# Editing a minibinder against a PadR family regulator

The target was a DNA-binding PadR family transcriptional regulator from Actinomycetota.

Target sequence: MRRQTYLILLALASGPLHGYGIVQRVGELSDGGVRIGAGTLYGALDRLAGDGLVEASGEEVVRGRNRRYYRLTGAGREAVAEETARLENLAAAARRLLGQARTEWGTA

Starting minibinder sequence: DDEEEELSEPEEEVFFDYMDSLLRREASRGLSRDEIRRIAYRDFRELFDSDNYELFLREFNRYMRERQ

Computed backbone of the complex, before any changes:
Amino acid sequence: MRRQTYLILLALASGPLHGYGIVQRVGELSDGGVRIGAGTLYGALDRLAGDGLVEASGEEVVRGRNRRYYRLTGAGREAVAEETARLENLAAAARRLLGQARTEWGTA
Amino acid sequence: DDEEEELSEPEEEVFFDYMDSLLRREASRGLSRDEIRRIAYRDFRELFDSDNYELFLREFNRYMRERQ
């Protein structure tokens, strides 16, 4: 899964968000390492909706303007969980390799 | 008429929500409209991956007019 796609889905894991809320959460989750633009976000949301991972979750009117919300589907939650497990396994492997390299050079 | 670049309706929602957040964050600093505009343009460039100042200014002025 692409990093931006994972972060968008992960941003929605704790509940529905509107577009700017997703942008902010992606930035927070990546410690500023991924800054998704609004055009890229809506292209991704459209694709994720076509894949059945995200859906519209309602609208509200805020100071006379529409604010659209998006949410994970059940399939979206499963996709996040699967990718999270994959990343955990990779992180565990990395720690073993880095620990092995340190042991081979001597533990101080 | 001219073919002008426009934000889509969802993109405009993002910009207006950003502007609400900006003004809330900076409320206590007494910033002038020009100072707010400069901050907003810097962030607009990153948020929309765009250098189109005319598009920005049109959306910025629209936001400020509707805010009264």

All structures and binding outcomes here were predicted from models of the complex, not measured.

## Step 1: D17S+E59F

Against the starting design, D17S+E59F was predicted to make a better binder. In the binder's first helix, Asp17 had rested against target His18 and Tyr20 and formed a salt bridge with Arg67. The smaller serine kept the Tyr20 contact and hydrogen-bonded to that arginine, while binder Glu13 moved its salt bridge from target Arg68 to Arg67.

Position 59, in the third helix, made no lasting target contact as either residue, but the edits came together, so neither could take sole credit. Both were carried forward into the reference, the best design so far.

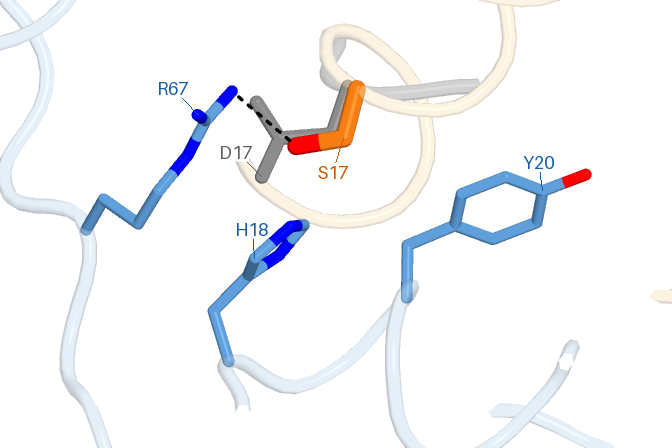
D17S beside target His18, Tyr20 and Arg67, with the old side chain in gray, the new one in orange and target residues in blue. Throughout, dashed lines are the polar contacts of just the one model drawn; the text goes by what most predictions agree on, which may be fewer bonds.

## Step 2: V14M

With V14M, predicted affinity improved greatly. Binder Val14 had touched target Gly19, Tyr20 and Tyr42, and methionine also reached Val23 and Ala38. Its longer, flexible, nonpolar side chain probably filled this patch between target helices more completely. Hydrogen bonds also appeared from the backbone of binder Pro10 to target Tyr42 and from binder Ser21 to target Gln24. V14M joined the reference.

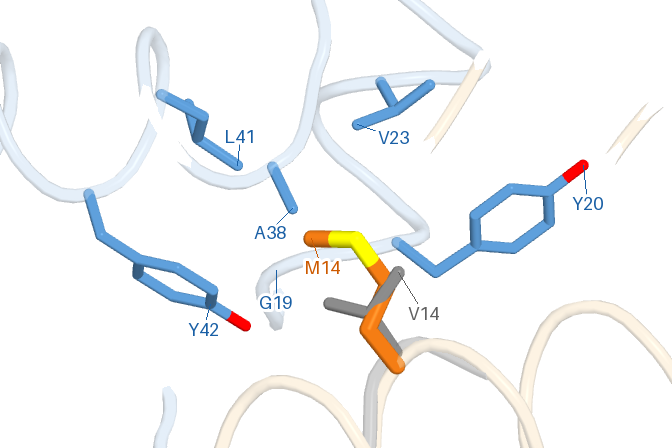
V14M among target Gly19, Tyr20, Val23, Ala38, Leu41 and Tyr42.

## Step 3: E12A

With E12A, the binder was expected to bind about as tightly as the reference. Binder Glu12 had lain against target Arg65 in a salt bridge, whereas alanine hardly reached it. The ion pair apparently added little, as is common when water competes for the charges. The edit was not kept.

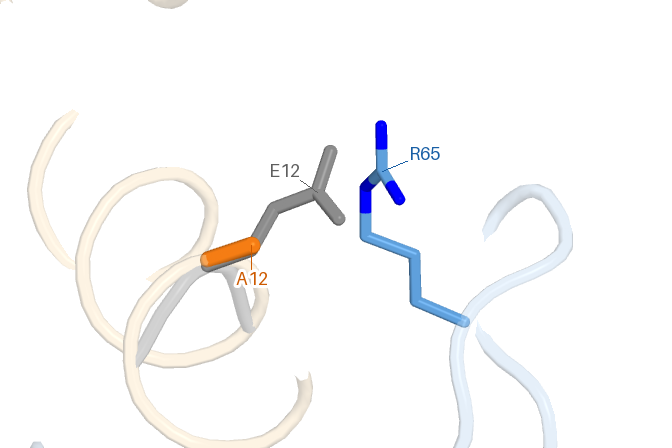
E12A next to target Arg65.

## Step 4: E11Q+R62E

E11Q+R62E was modelled as binding on par with the reference. Binder Gln11 settled against target Ala38 and Tyr42, which Glu11 had only grazed. At binder position 62, glutamate replaced a positive charge near target Arg65 with a salt bridge, though binder Glu12 stopped packing against that arginine. The new contacts brought no net gain, and neither edit was kept.

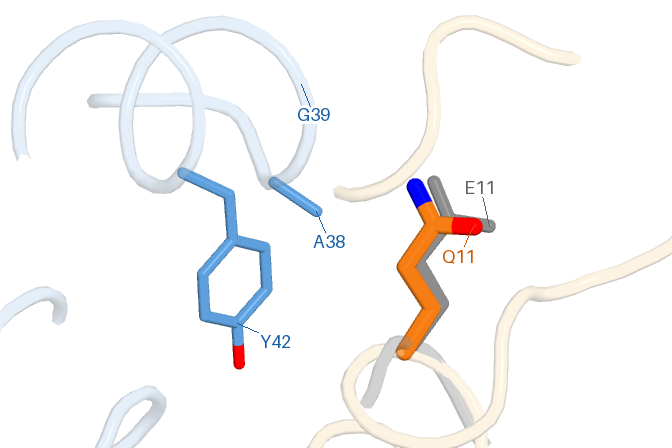
E11Q near target Ala38, Gly39 and Tyr42.

## Step 5: E11D+S17A

Against the reference, E11D+S17A was predicted to make a poorer binder. Binder Ala17 still touched target Tyr20 but had no hydroxyl to bond with Arg67, and binder Asp11 only brushed target Tyr42. Packing was also lost between binder Pro10 and target Tyr42, and between binder Met14 and target Val23. Either edit could have been responsible, and both were dropped.

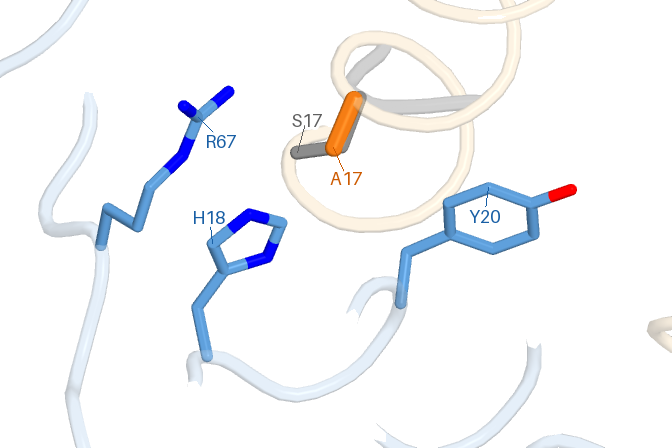
S17A with target His18, Tyr20 and Arg67.

## Step 6: F16G

Predicted affinity held steady with F16G. The ring of binder Phe16 had leaned on target Arg65, while glycine made a backbone hydrogen bond to target Arg63. Perhaps the new bond offset the lost packing, or the ring had contributed little. The reference kept Phe16.

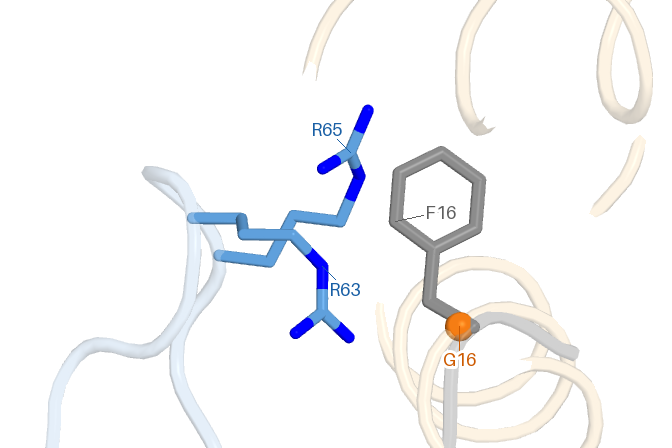
F16G beside target Arg63 and Arg65.

## Step 7: E13D

With E13D, the binder was expected to bind less tightly. Binder Glu13 had lain against both target Arg65 and Arg67, forming a salt bridge with the latter. Aspartate, one methylene shorter, kept the bridge but lost Arg65. Since the charge was unchanged, reach seemed to matter here, and Glu13 stayed.

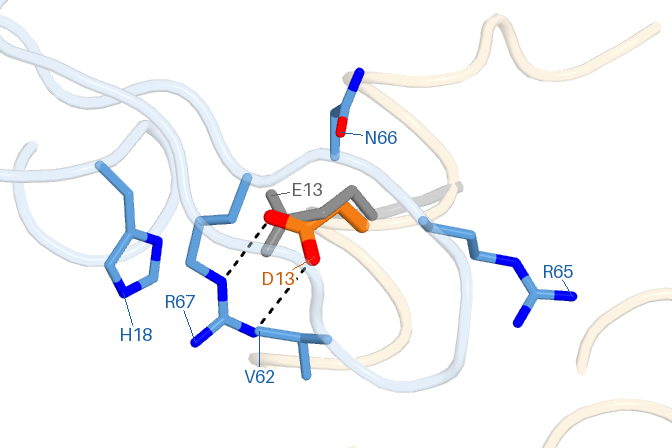
E13D facing target Arg65, Asn66 and Arg67.

## Step 8: M14R

M14R was modelled as binding far more loosely than the reference. Binder Met14 had nestled among target Gly19, Tyr20, Val23, Ala38 and Tyr42, but the arginine variant could not be placed reliably on the target. Burying a charge in that largely nonpolar patch was probably too costly. The edit was discarded.

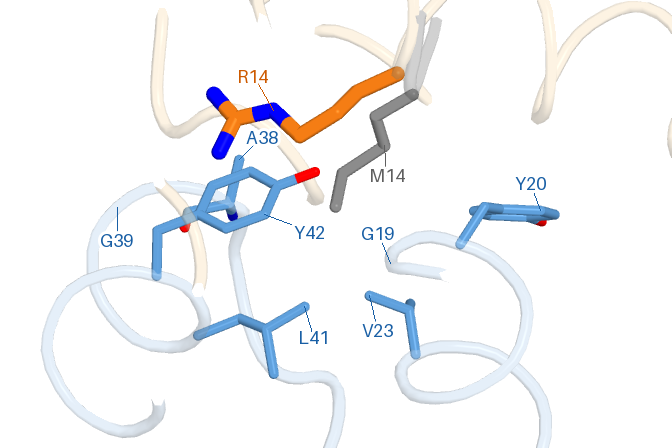
M14R overlaid on the earlier design's pose, among target residues including Tyr20, Val23, Ala38 and Tyr42.

## Step 9: R62H

R62H was predicted to leave binding essentially unchanged. Histidine relieved the like-charge encounter between binder Arg62 and target Arg65 and offered a hydrogen bond instead. Together with step 4, this suggested that the repulsion had cost little. Arg62 remained.

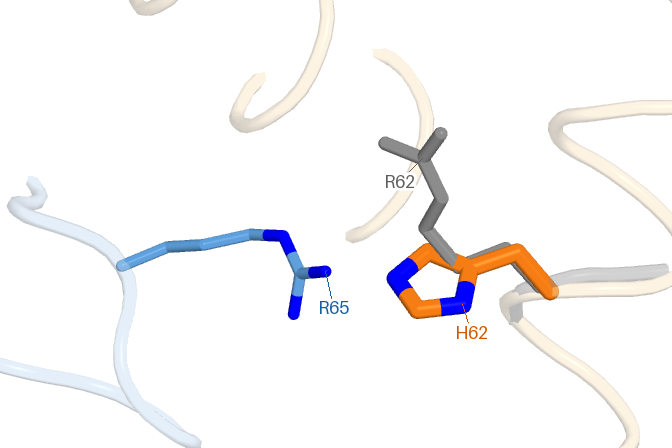
R62H alongside target Arg65.

## Step 10: F16W+Y18W

With F16W+Y18W, computed affinity was maintained. The larger rings kept their predecessors' partners, binder Trp16 against target Arg65 and binder Trp18 against target Tyr20. Binder Leu47 gained contact with that tyrosine, while binder Ser17 lost its hydrogen bond to target Arg67. The extra aromatic surface offered no evident advantage and was not carried forward.

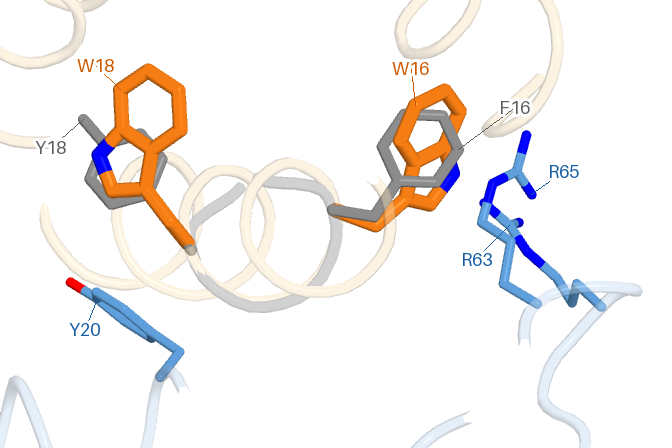
F16W+Y18W with target Tyr20, Arg63 and Arg65.

## Step 11: S21F

With S21F, the binder was expected to bind much less tightly. Binder Ser21 had hydrogen-bonded to target Gln24, whereas phenylalanine pressed against target Tyr20, and binder Ser17 lost contact with that ring.

The changes spread further. Target Arg67 traded its salt bridge with binder Glu13 for one with binder Asp20, binder Glu12 stopped packing against target Arg65, and the binder's own Arg67 came near the like charge of target Arg63. A bulky nonpolar group may have shifted the helix, and the edit was rejected.

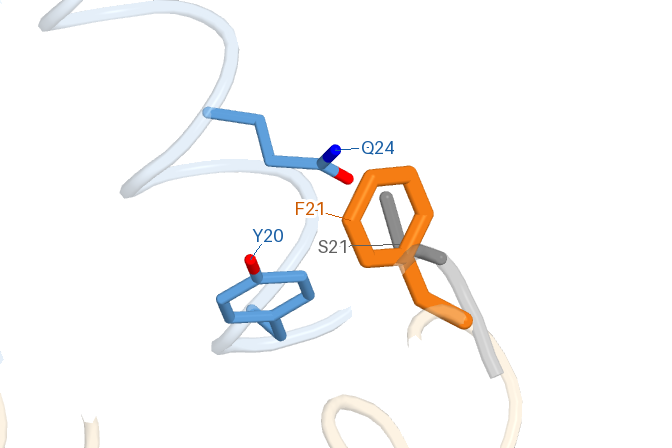
S21F next to target Tyr20 and Gln24.

## Step 12: E11L

E11L was modelled as binding more loosely than the reference. Binder Leu11 packed against target Tyr42, which glutamate had scarcely touched, and binder Leu47 gained contact with target Tyr20. However, Tyr42 lost its hydrogen bond to the backbone of binder Pro10, which may have outweighed the added packing. Glu11 stayed.

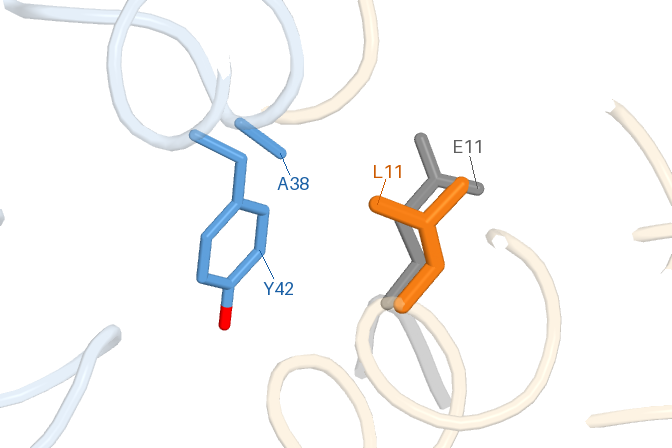
E11L beside target Ala38 and Tyr42.

## Step 13: S21E

Against the reference, S21E was predicted to make an equally good binder. Like phenylalanine, binder Glu21 gave up the hydrogen bond to target Gln24 and touched target Tyr20, but the surrounding contacts survived. Losing that bond alone therefore seemed unlikely to explain step 11. The reference retained serine.

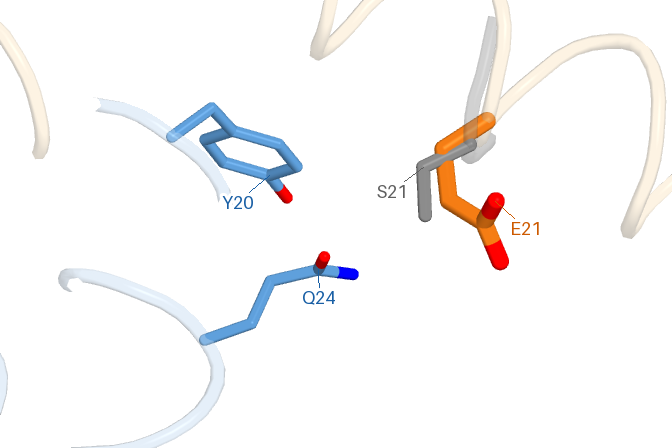
S21E near target Tyr20 and Gln24.

## Step 14: P10F+E12D

Predicted affinity stayed about level with P10F+E12D. Binder Pro10 had contacted target Tyr42, and phenylalanine extended that packing to target Gly19, Leu41, Leu45 and Tyr70. In exchange, Tyr42 lost both the backbone hydrogen bond and its contact with binder Met14. Binder Asp12 preserved the salt bridge to target Arg65. Gains and losses may have cancelled, and neither edit was kept.

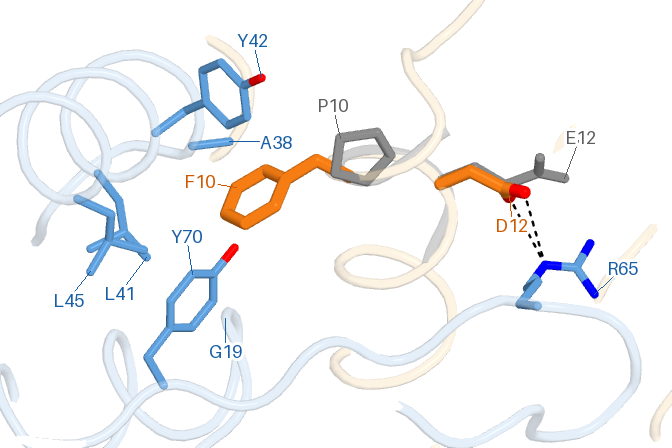
P10F+E12D with target residues including Leu41, Tyr42, Leu45, Arg65 and Tyr70.

## Step 15: S17Q+S21L

With S17Q+S21L, the binder was expected to bind far less tightly. Binder Gln17 exchanged serine's hydrogen bond to target Arg67 for bonds to target His18 and the Tyr20 backbone, packing against all three residues. Binder Leu21 lost the bond to target Gln24 and, along with binder Leu47, met target Tyr20.

The richer contacts did not explain the drop. Nonpolar bulk at position 21 echoed step 11, but glutamine could also have contributed. Both edits were discarded.

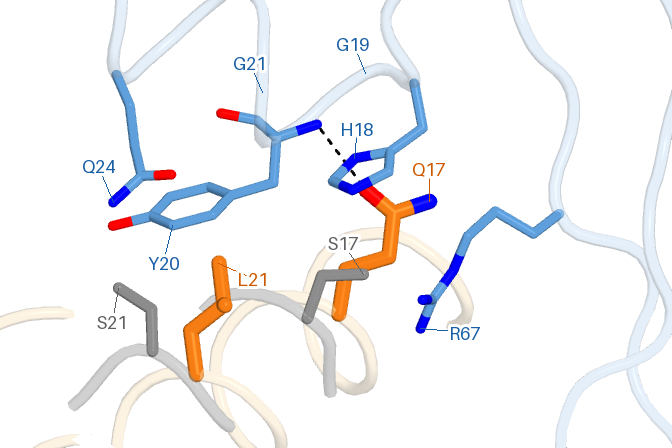
S17Q+S21L facing target His18, Tyr20, Gln24 and Arg67.

## Step 16: E12R+S21D

E12R+S21D was modelled as a looser binder than the reference. Binder Arg12 lost glutamate's hold on target Arg65, plausibly through repulsion. Binder Asp21 kept the bond to target Gln24 and touched target Tyr20, which binder Ser17 no longer did. Binder Glu13 also gave up its salt bridge with target Arg67 and engaged Asn66 and Arg68 on the target. The edits' effects could not be separated, and neither was kept.

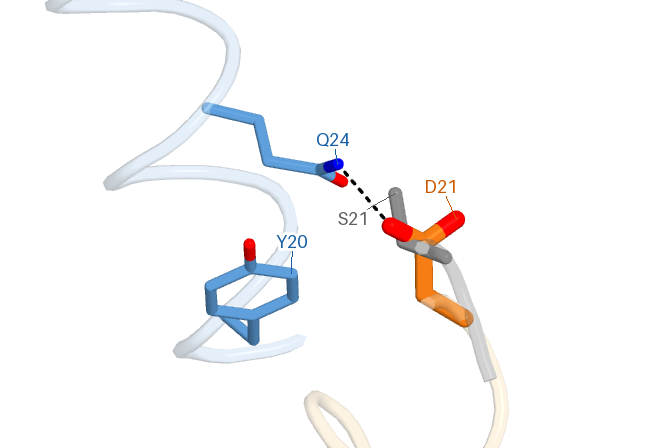
S21D alongside target Tyr20 and Gln24.

## Step 17: F16Q

F16Q was predicted to leave a poorer binder. Binder Gln16 still lay against target Arg65, but binder Glu13 again lost its salt bridge to target Arg67 and picked up target Asn66 and Arg68. Because glycine had been tolerated here, that rearrangement was a likelier cause than the missing ring. Phe16 stayed.

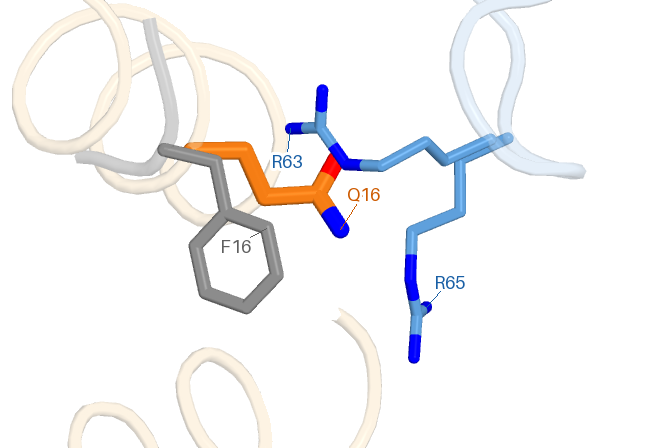
F16Q near target Arg63 and Arg65.

## Step 18: E12K+Y18Q

With E12K+Y18Q, computed affinity fell sharply. No dependable arrangement of the complex emerged, so there were no new contacts to read. Binder Lys12 may have repelled target Arg65, glutamate's former partner, while binder Gln18 lacked the ring that had rested on target Tyr20. Either or both could have mattered, and the pair was rejected.

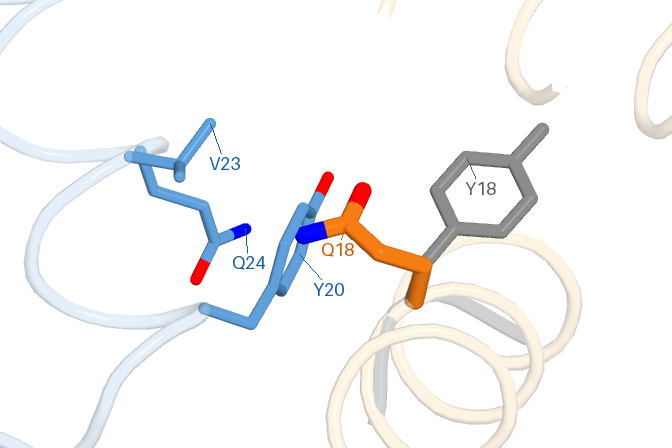
Y18Q overlaid on the earlier design's pose, with target Tyr20, Val23 and Gln24.

## Step 19: E11R

With E11R, the binder was expected to bind less tightly. Binder Arg11 only skimmed target Gly39, where glutamate had grazed Ala38 and Tyr42. Binder Pro10 lost both its packing and its hydrogen bond with target Tyr42, and binder Met14 lost target Val23. As in steps 5 and 12, the harm may have come through the neighbouring contacts. The edit was dropped.

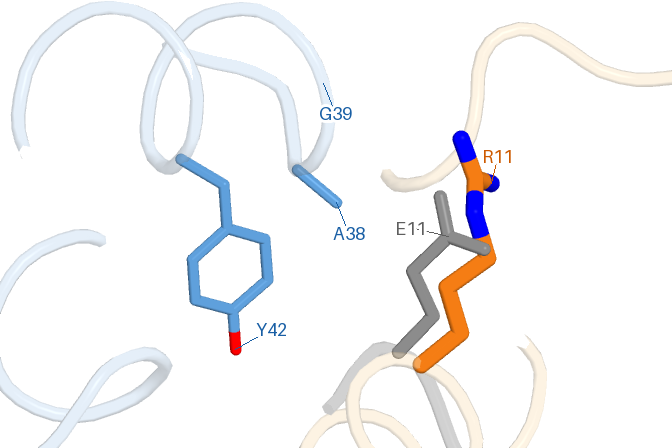
E11R beside target Ala38, Gly39 and Tyr42.

## What this target wants from a binder

The best design was the reference from step 2, D17S+E59F+V14M, predicted to bind far better than the start and with a confidently modelled interface.

Final sequence: DDEEEELSEPEEEMFFSYMDSLLRREASRGLSRDEIRRIAYRDFRELFDSDNYELFLRFFNRYMRERQ

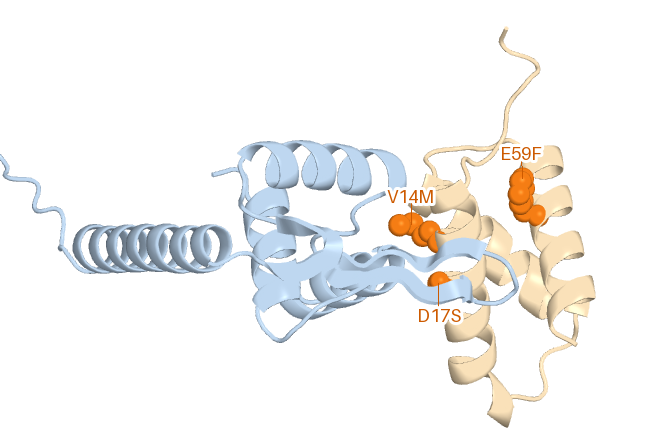
The whole final complex, with the target in pale blue, the binder in pale orange and side chains that differ from the start as orange spheres.

The predictions favored an interface carried by the binder's first helix. The clearest preference was for a long, nonpolar methionine at position 14, filling the patch lined by target Tyr20, Val23, Ala38 and Tyr42. They also favored glutamate over aspartate at binder position 13, spanning target Arg65 and Arg67. A small serine at 17 and an aromatic ring at 18 seemed to suit target Tyr20, though those positions changed only in paired edits. From the second helix, the unedited Glu46, Leu47 and Phe48 added contacts with target Arg35, Val23 and Ala38.

On the binder, position 21 accepted serine or glutamate, and position 11 did best with glutamate or, in a paired edit, glutamine. Positions 10, 12, 16 and 62 tolerated some changes without benefit. The predictions argued against arginine at 14, nonpolar bulk at 21, leucine or arginine at 11, glutamine at 16 and, less certainly, a positive charge at 12 facing the target's arginine-rich strand. Overall, they rewarded filling the central nonpolar patch more than adding contacts around its edge.